Our target is a bacterial acyl carrier protein, a small protein that holds growing acyl chains during the synthesis of fatty acids and related molecules. The site we are looking at is mostly helical and rich in aspartate and glutamate, with hydrophobic side chains set among the acids.

Here is the target sequence: MEKEEIFNKIADIISDQFDVERSTITETLNFKTDLDADSIDFVEFVLELEDTFNAEISDEDAEKLNTIDEAVNYILAQQSK

The binder is a nanobody of 121 residues, and it starts as: QVQLVETGGGLVQPGGSLRLSCAASGFFFRYFGYGWARQVPGKGLEWVSYISDDGSTYYQDSVKGRFTISRDNAKSTVYLQMNSLKPEDTAVYYCATLFYLRFRNELYQSWGQGTQVTVSS

A model of the two together, with the target as the first chain:
Amino acid sequence: MEKEEIFNKIADIISDQFDVERSTITETLNFKTDLDADSIDFVEFVLELEDTFNAEISDEDAEKLNTIDEAVNYILAQQSK
Amino acid sequence: QVQLVETGGGLVQPGGSLRLSCAASGFFFRYFGYGWARQVPGKGLEWVSYISDDGSTYYQDSVKGRFTISRDNAKSTVYLQMNSLKPEDTAVYYCATLFYLRFRNELYQSWGQGTQVTVSS
């Protein structure tokens, strides 16, 4: 799966879950500062990423992911394993 | 995916004590609440105790003063200290977490496999 496709899927998830206009979402969007989300909302977002990409994201790794481009790169790296 | 494993069950005499442990793995332990439920022979499943993410505790009336739930976030573990055990406490004890996923409008549940506690002479 290519970088652009991963980004688009993540952006669609964010738009749907947090009611953010899809056209405003960029690679630098920060999950923890740019969204109106509590801790459970972030957990739910990570669960959706795991389901969408058939991935396992550890607590340690998830806490290090702050922006969409970081999440894209993480998923790319996991897929090349 | 939250995975839960109970340990600490066994055979104990009335008036004795046991400490159950629930080791959690996978996912953001400190953000979740955890509970203990038990399956008493011949009866349905019943909640025994619950501890929230902020440490607030809740107990079924029949165990108040005898059981103490606690959590250790550094070890990702929940405990149930059971004192003054009675034959009616005999059951399979399950550790569980439940939380509501507001975007999916779903209740998420994860349950352990259970540990047997038998209180008998």

Residues are numbered sequentially along each chain, so the nanobody positions follow no antibody numbering scheme. All the structures and effects on binding that we discuss come from computation rather than experiment.

Every change is made in the binder. We compare each mutant with the parent sequence, meaning the best design up to that point. At the outset that is the starting nanobody, which has no reliably predicted position on the target.

## Mutant 1: Y31W and F103E

We begin with Y31W in CDR1 and F103E in CDR3, and the mutant ranks lower. One change enlarges an aromatic ring, and the other brings a negative charge to an acidic target. Neither this mutant nor the starting design docks convincingly, so we have no trustworthy contacts to explain the difference. We keep the starting sequence.

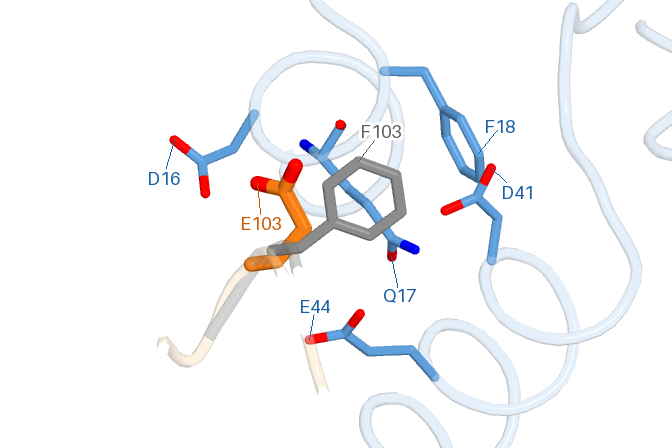
Binder change F103E is shown with target D16, Q17, F18, D41 and E44, with the old side chain in gray, the new one in orange and the target residues in blue. The close-ups each come from a single predicted structure, whose polar contacts are dashed; only those that persist from model to model count as bonds in the text.

## Mutant 2: F27K and F103Y

With F27K in CDR1 and F103Y in CDR3, predicted binding is far stronger. Where the phenylalanines had no dependable placement, we now have a defined interface. Binder K27 forms a salt bridge with target E50, hydrogen bonds to the backbone of I57 and rests against D59. Binder Y103 lies against target D16, Q17 and E44, and its backbone hydrogen bonds to E44.

A lysine and a more polar ring both make chemical sense on an acidic surface, but they arrive together, so we cannot divide the credit. Both go forward in the new parent sequence.

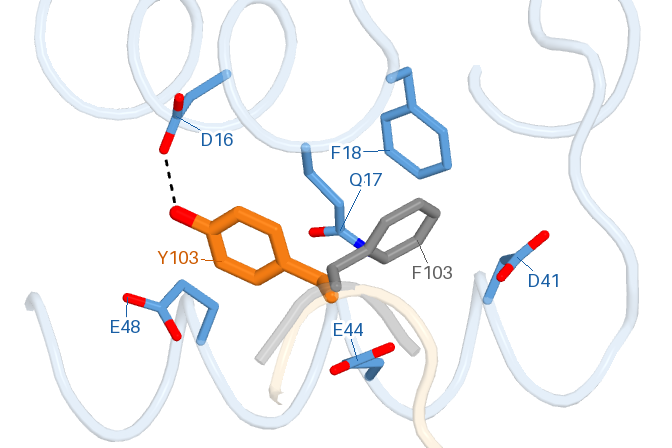
Binder change F103Y is shown with target D16, Q17, F18, D41, E44 and E48.

## Mutant 3: K27F and Y31F

The CDR1 pair K27F and Y31F is predicted to be deleterious. F27 gives up the lysine's bonds to target E50 and I57, instead touching V43 and L47 and making a backbone hydrogen bond to D59. In the parent sequence, binder Y31 covers target S39, F42 and V43, with a hydrogen bond to E63 and another from its backbone to S39. F31 retains only the packing on S39 and V43.

Nearby, binder F28 gains contact with target F42 and A62, while binder D53 loses a hydrogen bond to S39. The extra hydrophobic contact apparently fails to make up for the lost polar bonds, and we keep neither change.

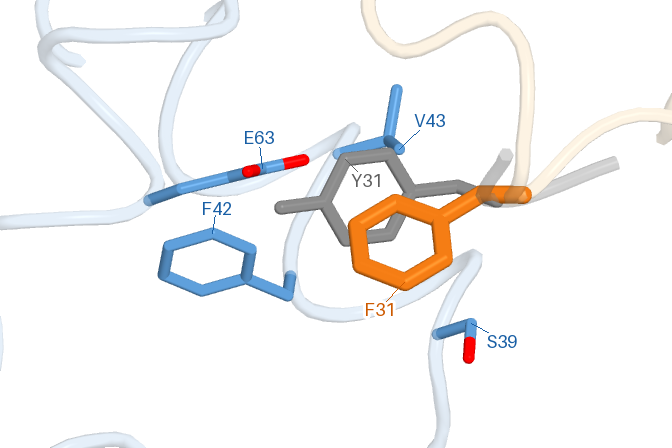
Binder change Y31F is shown with target S39, F42, V43 and E63.

## Mutant 4: Y31K and R104L

Combining Y31K in CDR1 with R104L in CDR3 gives a much poorer predicted binder. The model can no longer place the nanobody with confidence. We have removed the ring that covers target F42 and V43, along with an arginine that lies along target E44 and forms salt bridges with E48 and D51. Lysine is a poor substitute for a flat ring, and leucine cannot pair with acids. Either loss could be responsible, and the parent sequence stands.

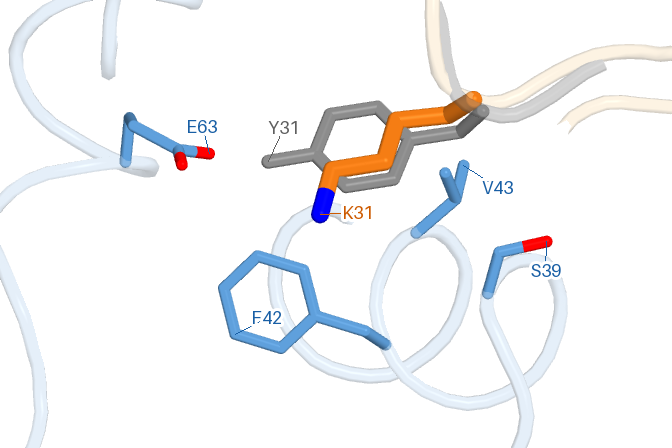
Binder change Y31K is shown with target S39, F42, V43 and E63, with the mutant laid onto the pose of the parent sequence.

## Mutant 5: F32Y

F32Y adds just a hydroxyl to CDR1, and predicted binding is reduced. Binder F32 sits on hydrophobic target residues I40 and V43, whereas Y32 hydrogen bonds to E44 instead. The pose shifts, breaking the backbone hydrogen bonds from binder Y31 to target S39 and from binder R102 to target E44. We can infer that this spot prefers a nonpolar group, and that satisfying the hydroxyl costs better interactions elsewhere. F32 stays.

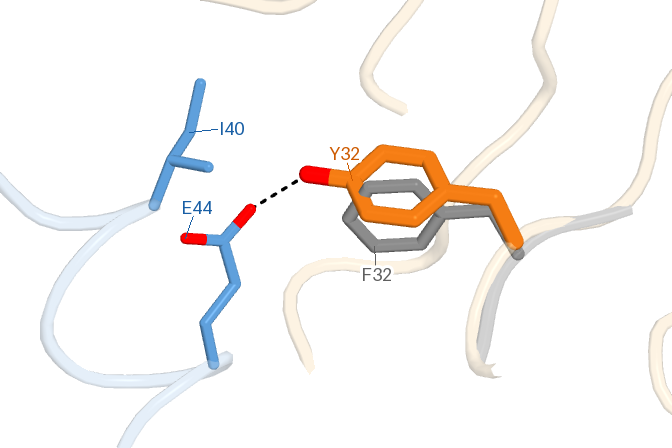
Binder change F32Y is shown with target I40 and E44, with the old binder laid onto the new pose.

## Mutant 6: R30K and Y103K

Next come R30K in CDR1 and Y103K in CDR3, which together are predicted to be neutral. Binder K30 reproduces the arginine's packing and salt bridge with target E63. K103 trades the tyrosine's packing on target D16 and Q17 for a salt bridge with D16, while preserving its contact and backbone hydrogen bond with E44. These look like roughly even exchanges, and neither is carried forward.

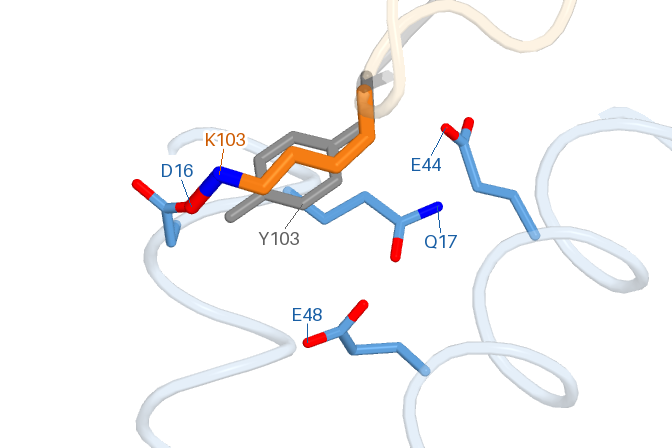
Binder change Y103K is shown with target D16, Q17, E44 and E48.

## Mutant 7: L101R

The CDR3 change L101R ranks far lower. Binder L101 rests against target E44, so we might expect an arginine to find a salt bridge there. Instead, the complex loses any well-defined pose. Perhaps the longer, charged side chain does not fit, or it disturbs a loop that already carries R102 and R104. An acidic target evidently does not reward positive charge at every position, and we retain the leucine.

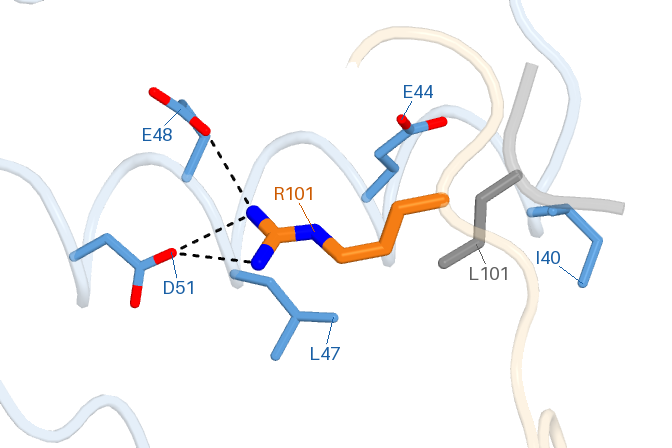
Binder change L101R is shown with target I40, E44, L47, E48 and D51.

## Mutant 8: F32I and R102H

When we pair F32I in CDR1 with R102H in CDR3, predicted binding is essentially unchanged. Binder I32 still touches target I40 but no longer reaches V43. H102 loses the arginine's salt bridge with target D41 and keeps the backbone hydrogen bond to E44. Neither lost contact seems essential here. Isoleucine is nonpolar, which fits our reading of position 32. With no gain, we stay with the parent sequence.

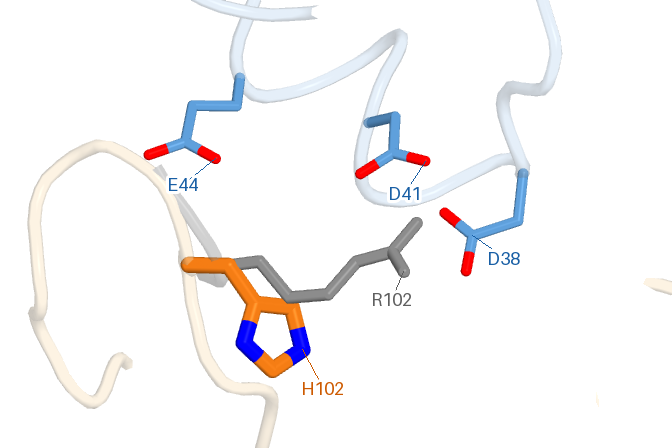
Binder change R102H is shown with target D38, D41 and E44.

## Mutant 9: Y31W

On its own, Y31W in CDR1 is predicted to be beneficial. The tryptophan preserves the backbone hydrogen bond to target S39 and the packing on S39, F42 and V43, and it extends across D59, A62 and E63. That broader coverage seems to outweigh the loss of the tyrosine's hydrogen bond to E63 and of the one from binder D53 to target S39.

We saw this change in the first mutant, but there it came with E103 and without K27, so its value appears to depend on the rest of the interface. W31 joins the parent sequence.

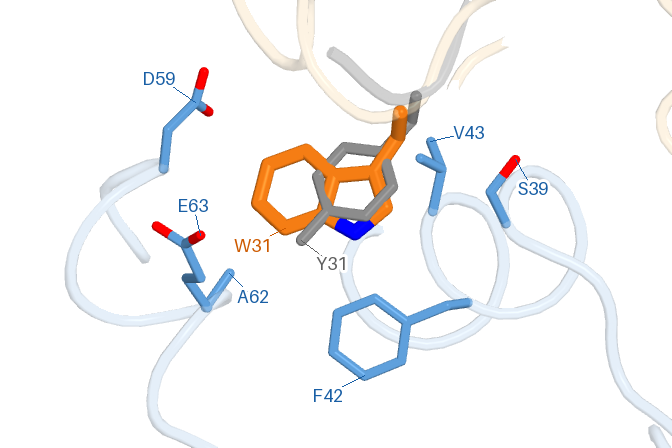
Binder change Y31W is shown with target S39, F42, V43, D59, A62 and E63.

## Mutant 10: F99Y and Y103E

A mutant carrying F99Y and Y103E, both in CDR3, ranks about level with the parent sequence. Binder position 99 contacts target I40 with either ring. E103 gives up the tyrosine's packing and hydrogen bond with target D16 and puts a like charge beside it, yet it keeps its contacts with Q17 and E44, including the backbone hydrogen bond. That bond survives with tyrosine, lysine and glutamate, which may explain the tolerance here, although opposing effects of the two changes could also cancel. We adopt neither.

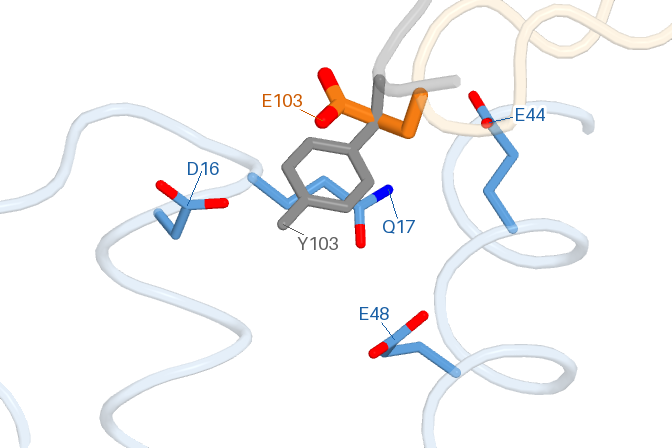
Binder change Y103E is shown with target D16, Q17, E44 and E48.

## Mutant 11: W31F and D53N

Predicted binding is weaker with W31F in CDR1 and D53N in CDR2. Binder F31 holds on to target S39, F42 and V43 but falls short of D59, A62 and E63. Binder position 53 only grazes target S39, whether it is aspartate or asparagine. The smaller ring is the likelier cause, though this pair cannot prove it. The parent sequence remains as it is.

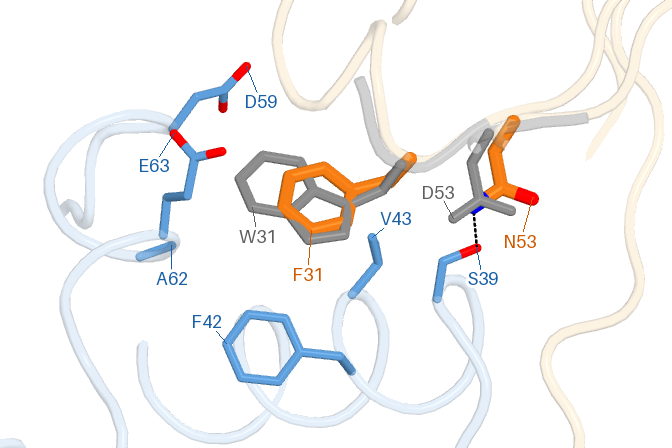
Binder changes W31F and D53N are shown with target S39, F42, V43, D59, A62 and E63.

## Mutant 12: F99Y and Y108H

Putting F99Y together with Y108H, both in CDR3, produces a better predicted binder. Binder Y99 lies against target I40 just as the phenylalanine does, and position 108 makes no persistent contact with the target before or after. The contacts do not explain this gain. An effect on the loop's own shape is possible, but we cannot assign it to either change. Both enter the parent sequence.

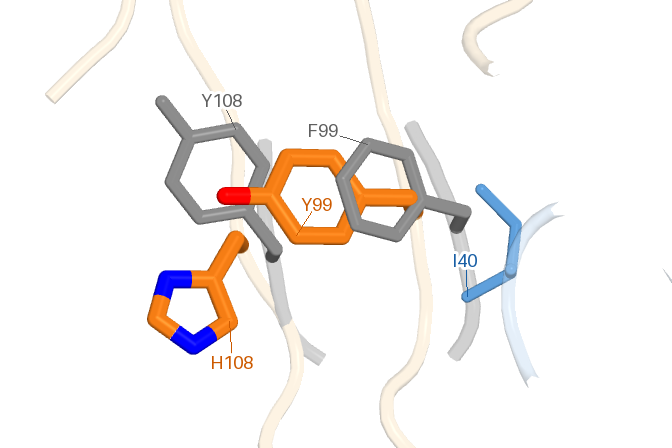
Binder changes F99Y and Y108H are shown with target I40.

## Mutant 13: K27F and R102K

K27F in CDR1 with R102K in CDR3 is predicted to be strongly deleterious. Binder K102 keeps the arginine's salt bridge to target D41 and the backbone hydrogen bond to E44. F27, however, exchanges the bonds to target E50 and I57 for contact with L47.

Its neighbors adjust: binder F28 moves from target L47 to A62, W31 loses target D59 and A62, and binder D53 gains a hydrogen bond to target S39. The disruption centers on CDR1, which points toward position 27 as the likely cause. We discard both changes.

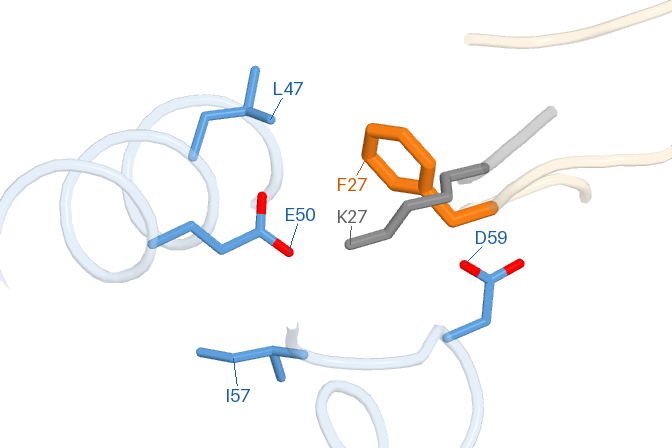
Binder change K27F is shown with target L47, E50, I57 and D59.

## Mutant 14: K27F and W31Y

With K27F and W31Y together in CDR1, predicted binding is greatly reduced. Binder F27 merely brushes target D59, and the bonds to E50 and I57 are gone. Y31 keeps target S39, F42, V43 and E63 but lacks the tryptophan's reach to D59 and A62. Binder F28 swaps target L47 for D59, and binder D53 picks up a hydrogen bond to target S39. Both changes plausibly contribute, and we keep K27 and W31.

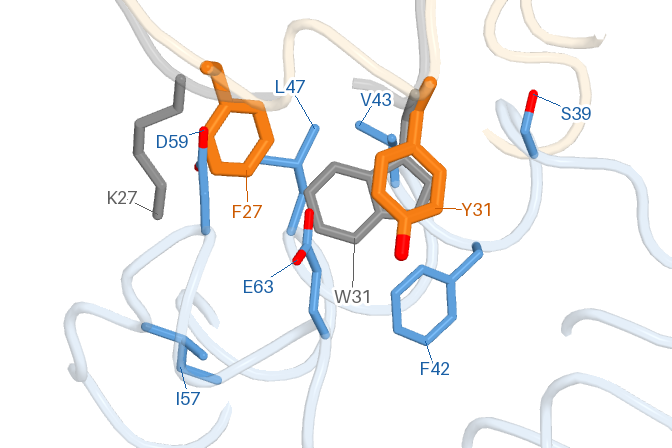
Binder changes W31Y and K27F are shown with target S39, F42, V43, L47, I57, D59 and E63.

## Mutant 15: Y99M

The single CDR3 change Y99M makes predicted binding much weaker. Methionine touches target I40, as tyrosine does, so the contacts alone do not account for the drop. Since phenylalanine and tyrosine both serve at this position, a rigid aromatic ring may support the loop or cover I40 in a way that a flexible chain cannot. Y99 is retained.

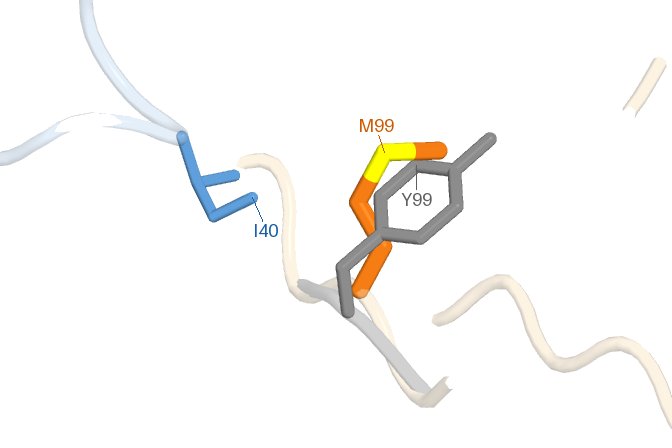
Binder change Y99M is shown with target I40.

## Mutant 16: K27F

Taken alone, K27F in CDR1 ranks far below the parent sequence. The salt bridge to target E50 and the hydrogen bond to the I57 backbone disappear, leaving F27 in glancing contact with D59. Binder F28 gains packing on target D59, the backbone of binder F29 hydrogen bonds to that same residue, and binder D53 bonds to target S39, but these additions do not compensate.

This mutant isolates the lysine's importance. Its charged tip probably anchors CDR1 by engaging an acid and a backbone carbonyl at once, which phenylalanine cannot do. K27 stays.

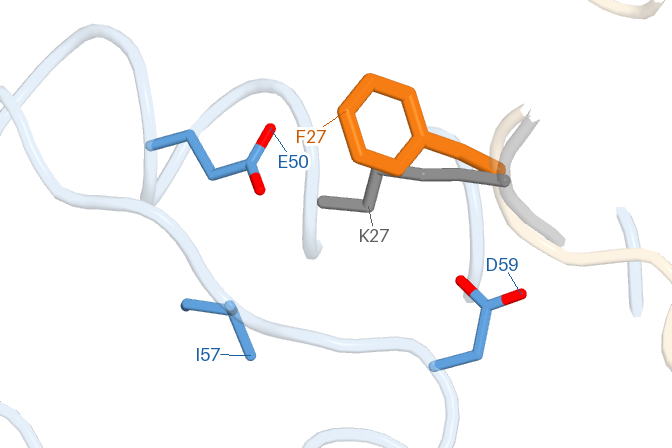
Binder change K27F is shown with target E50, I57 and D59.

## Mutant 17: F28Y and W31F

The CDR1 changes F28Y and W31F yield a far poorer predicted binder. Binder F28 lies on hydrophobic target residues V43, V46 and L47. Y28 keeps V43, V46 and the backbone hydrogen bond to D59, but it leaves L47, packs against D59 and hydrogen bonds to E50 and the I57 backbone. Binder F31 keeps the tryptophan's contacts except for target D59. New hydrogen bonds also run from the backbone of binder F29 to target D59 and from binder D53 to target S39.

More hydrogen bonds therefore need not improve predicted binding. The new hydroxyl may compete with binder K27 for its partners, or the smaller ring at 31 may be the problem, and we cannot separate the two. Neither change is kept.

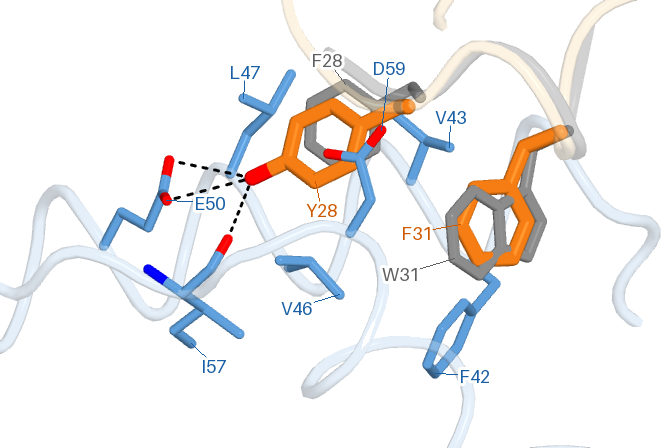
Binder changes W31F and F28Y are shown with target F42, V43, V46, L47, E50, I57 and D59.

## What this target wants

The best design is mutant 12, which carries F27K, Y31W, F99Y, F103Y and Y108H. It ranks far above the start and has a confidently predicted interface.

Its sequence is: QVQLVETGGGLVQPGGSLRLSCAASGKFFRWFGYGWARQVPGKGLEWVSYISDDGSTYYQDSVKGRFTISRDNAKSTVYLQMNSLKPEDTAVYYCATLYYLRYRNELHQSWGQGTQVTVSS

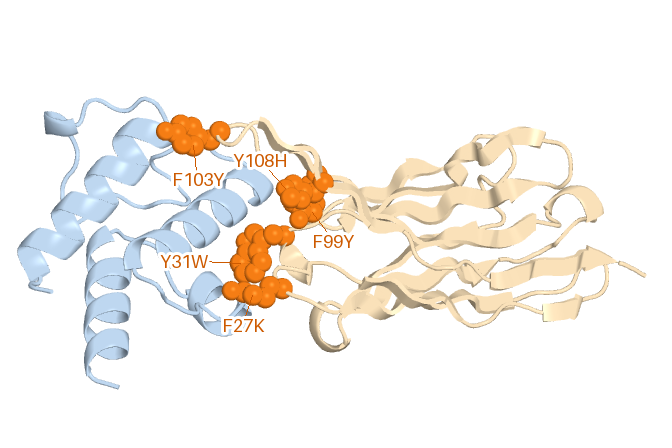
The whole final complex is shown with the target in pale blue, the binder in pale orange and the side chains that differ from the start as orange spheres.

The predictions favor a binder that covers the target's hydrophobic patch with rings and meets the surrounding acids with well-placed positive charges. In CDR1, that means lysine at 27 for target E50 and the I57 backbone, and tryptophan at 31 to span target S39, F42 and V43 through to D59, A62 and E63. It also means nonpolar side chains at 28 and 32, over target V43, V46, L47 and I40. Either arginine or lysine at 30 can pair with target E63.

In CDR3, the predictions favor an aromatic ring at 99 against target I40 and leucine at 101 against E44. The backbone of binder residues 102 to 104 hydrogen bonds to E44, and the side chains at 102 and 103 appear fairly tolerant of change. Binder R104 pairs with target E48 and D51, though it is never tested alone, and H108 comes along without a clear role.

The changes to avoid, on these predictions, are phenylalanine at 27, a smaller side chain at 31, tyrosine at 32, methionine at 99 and arginine at 101, with tyrosine at 28 also suspect. An added charge or hydrogen bond is no advantage here if it unsettles the packing and the anchors already in place.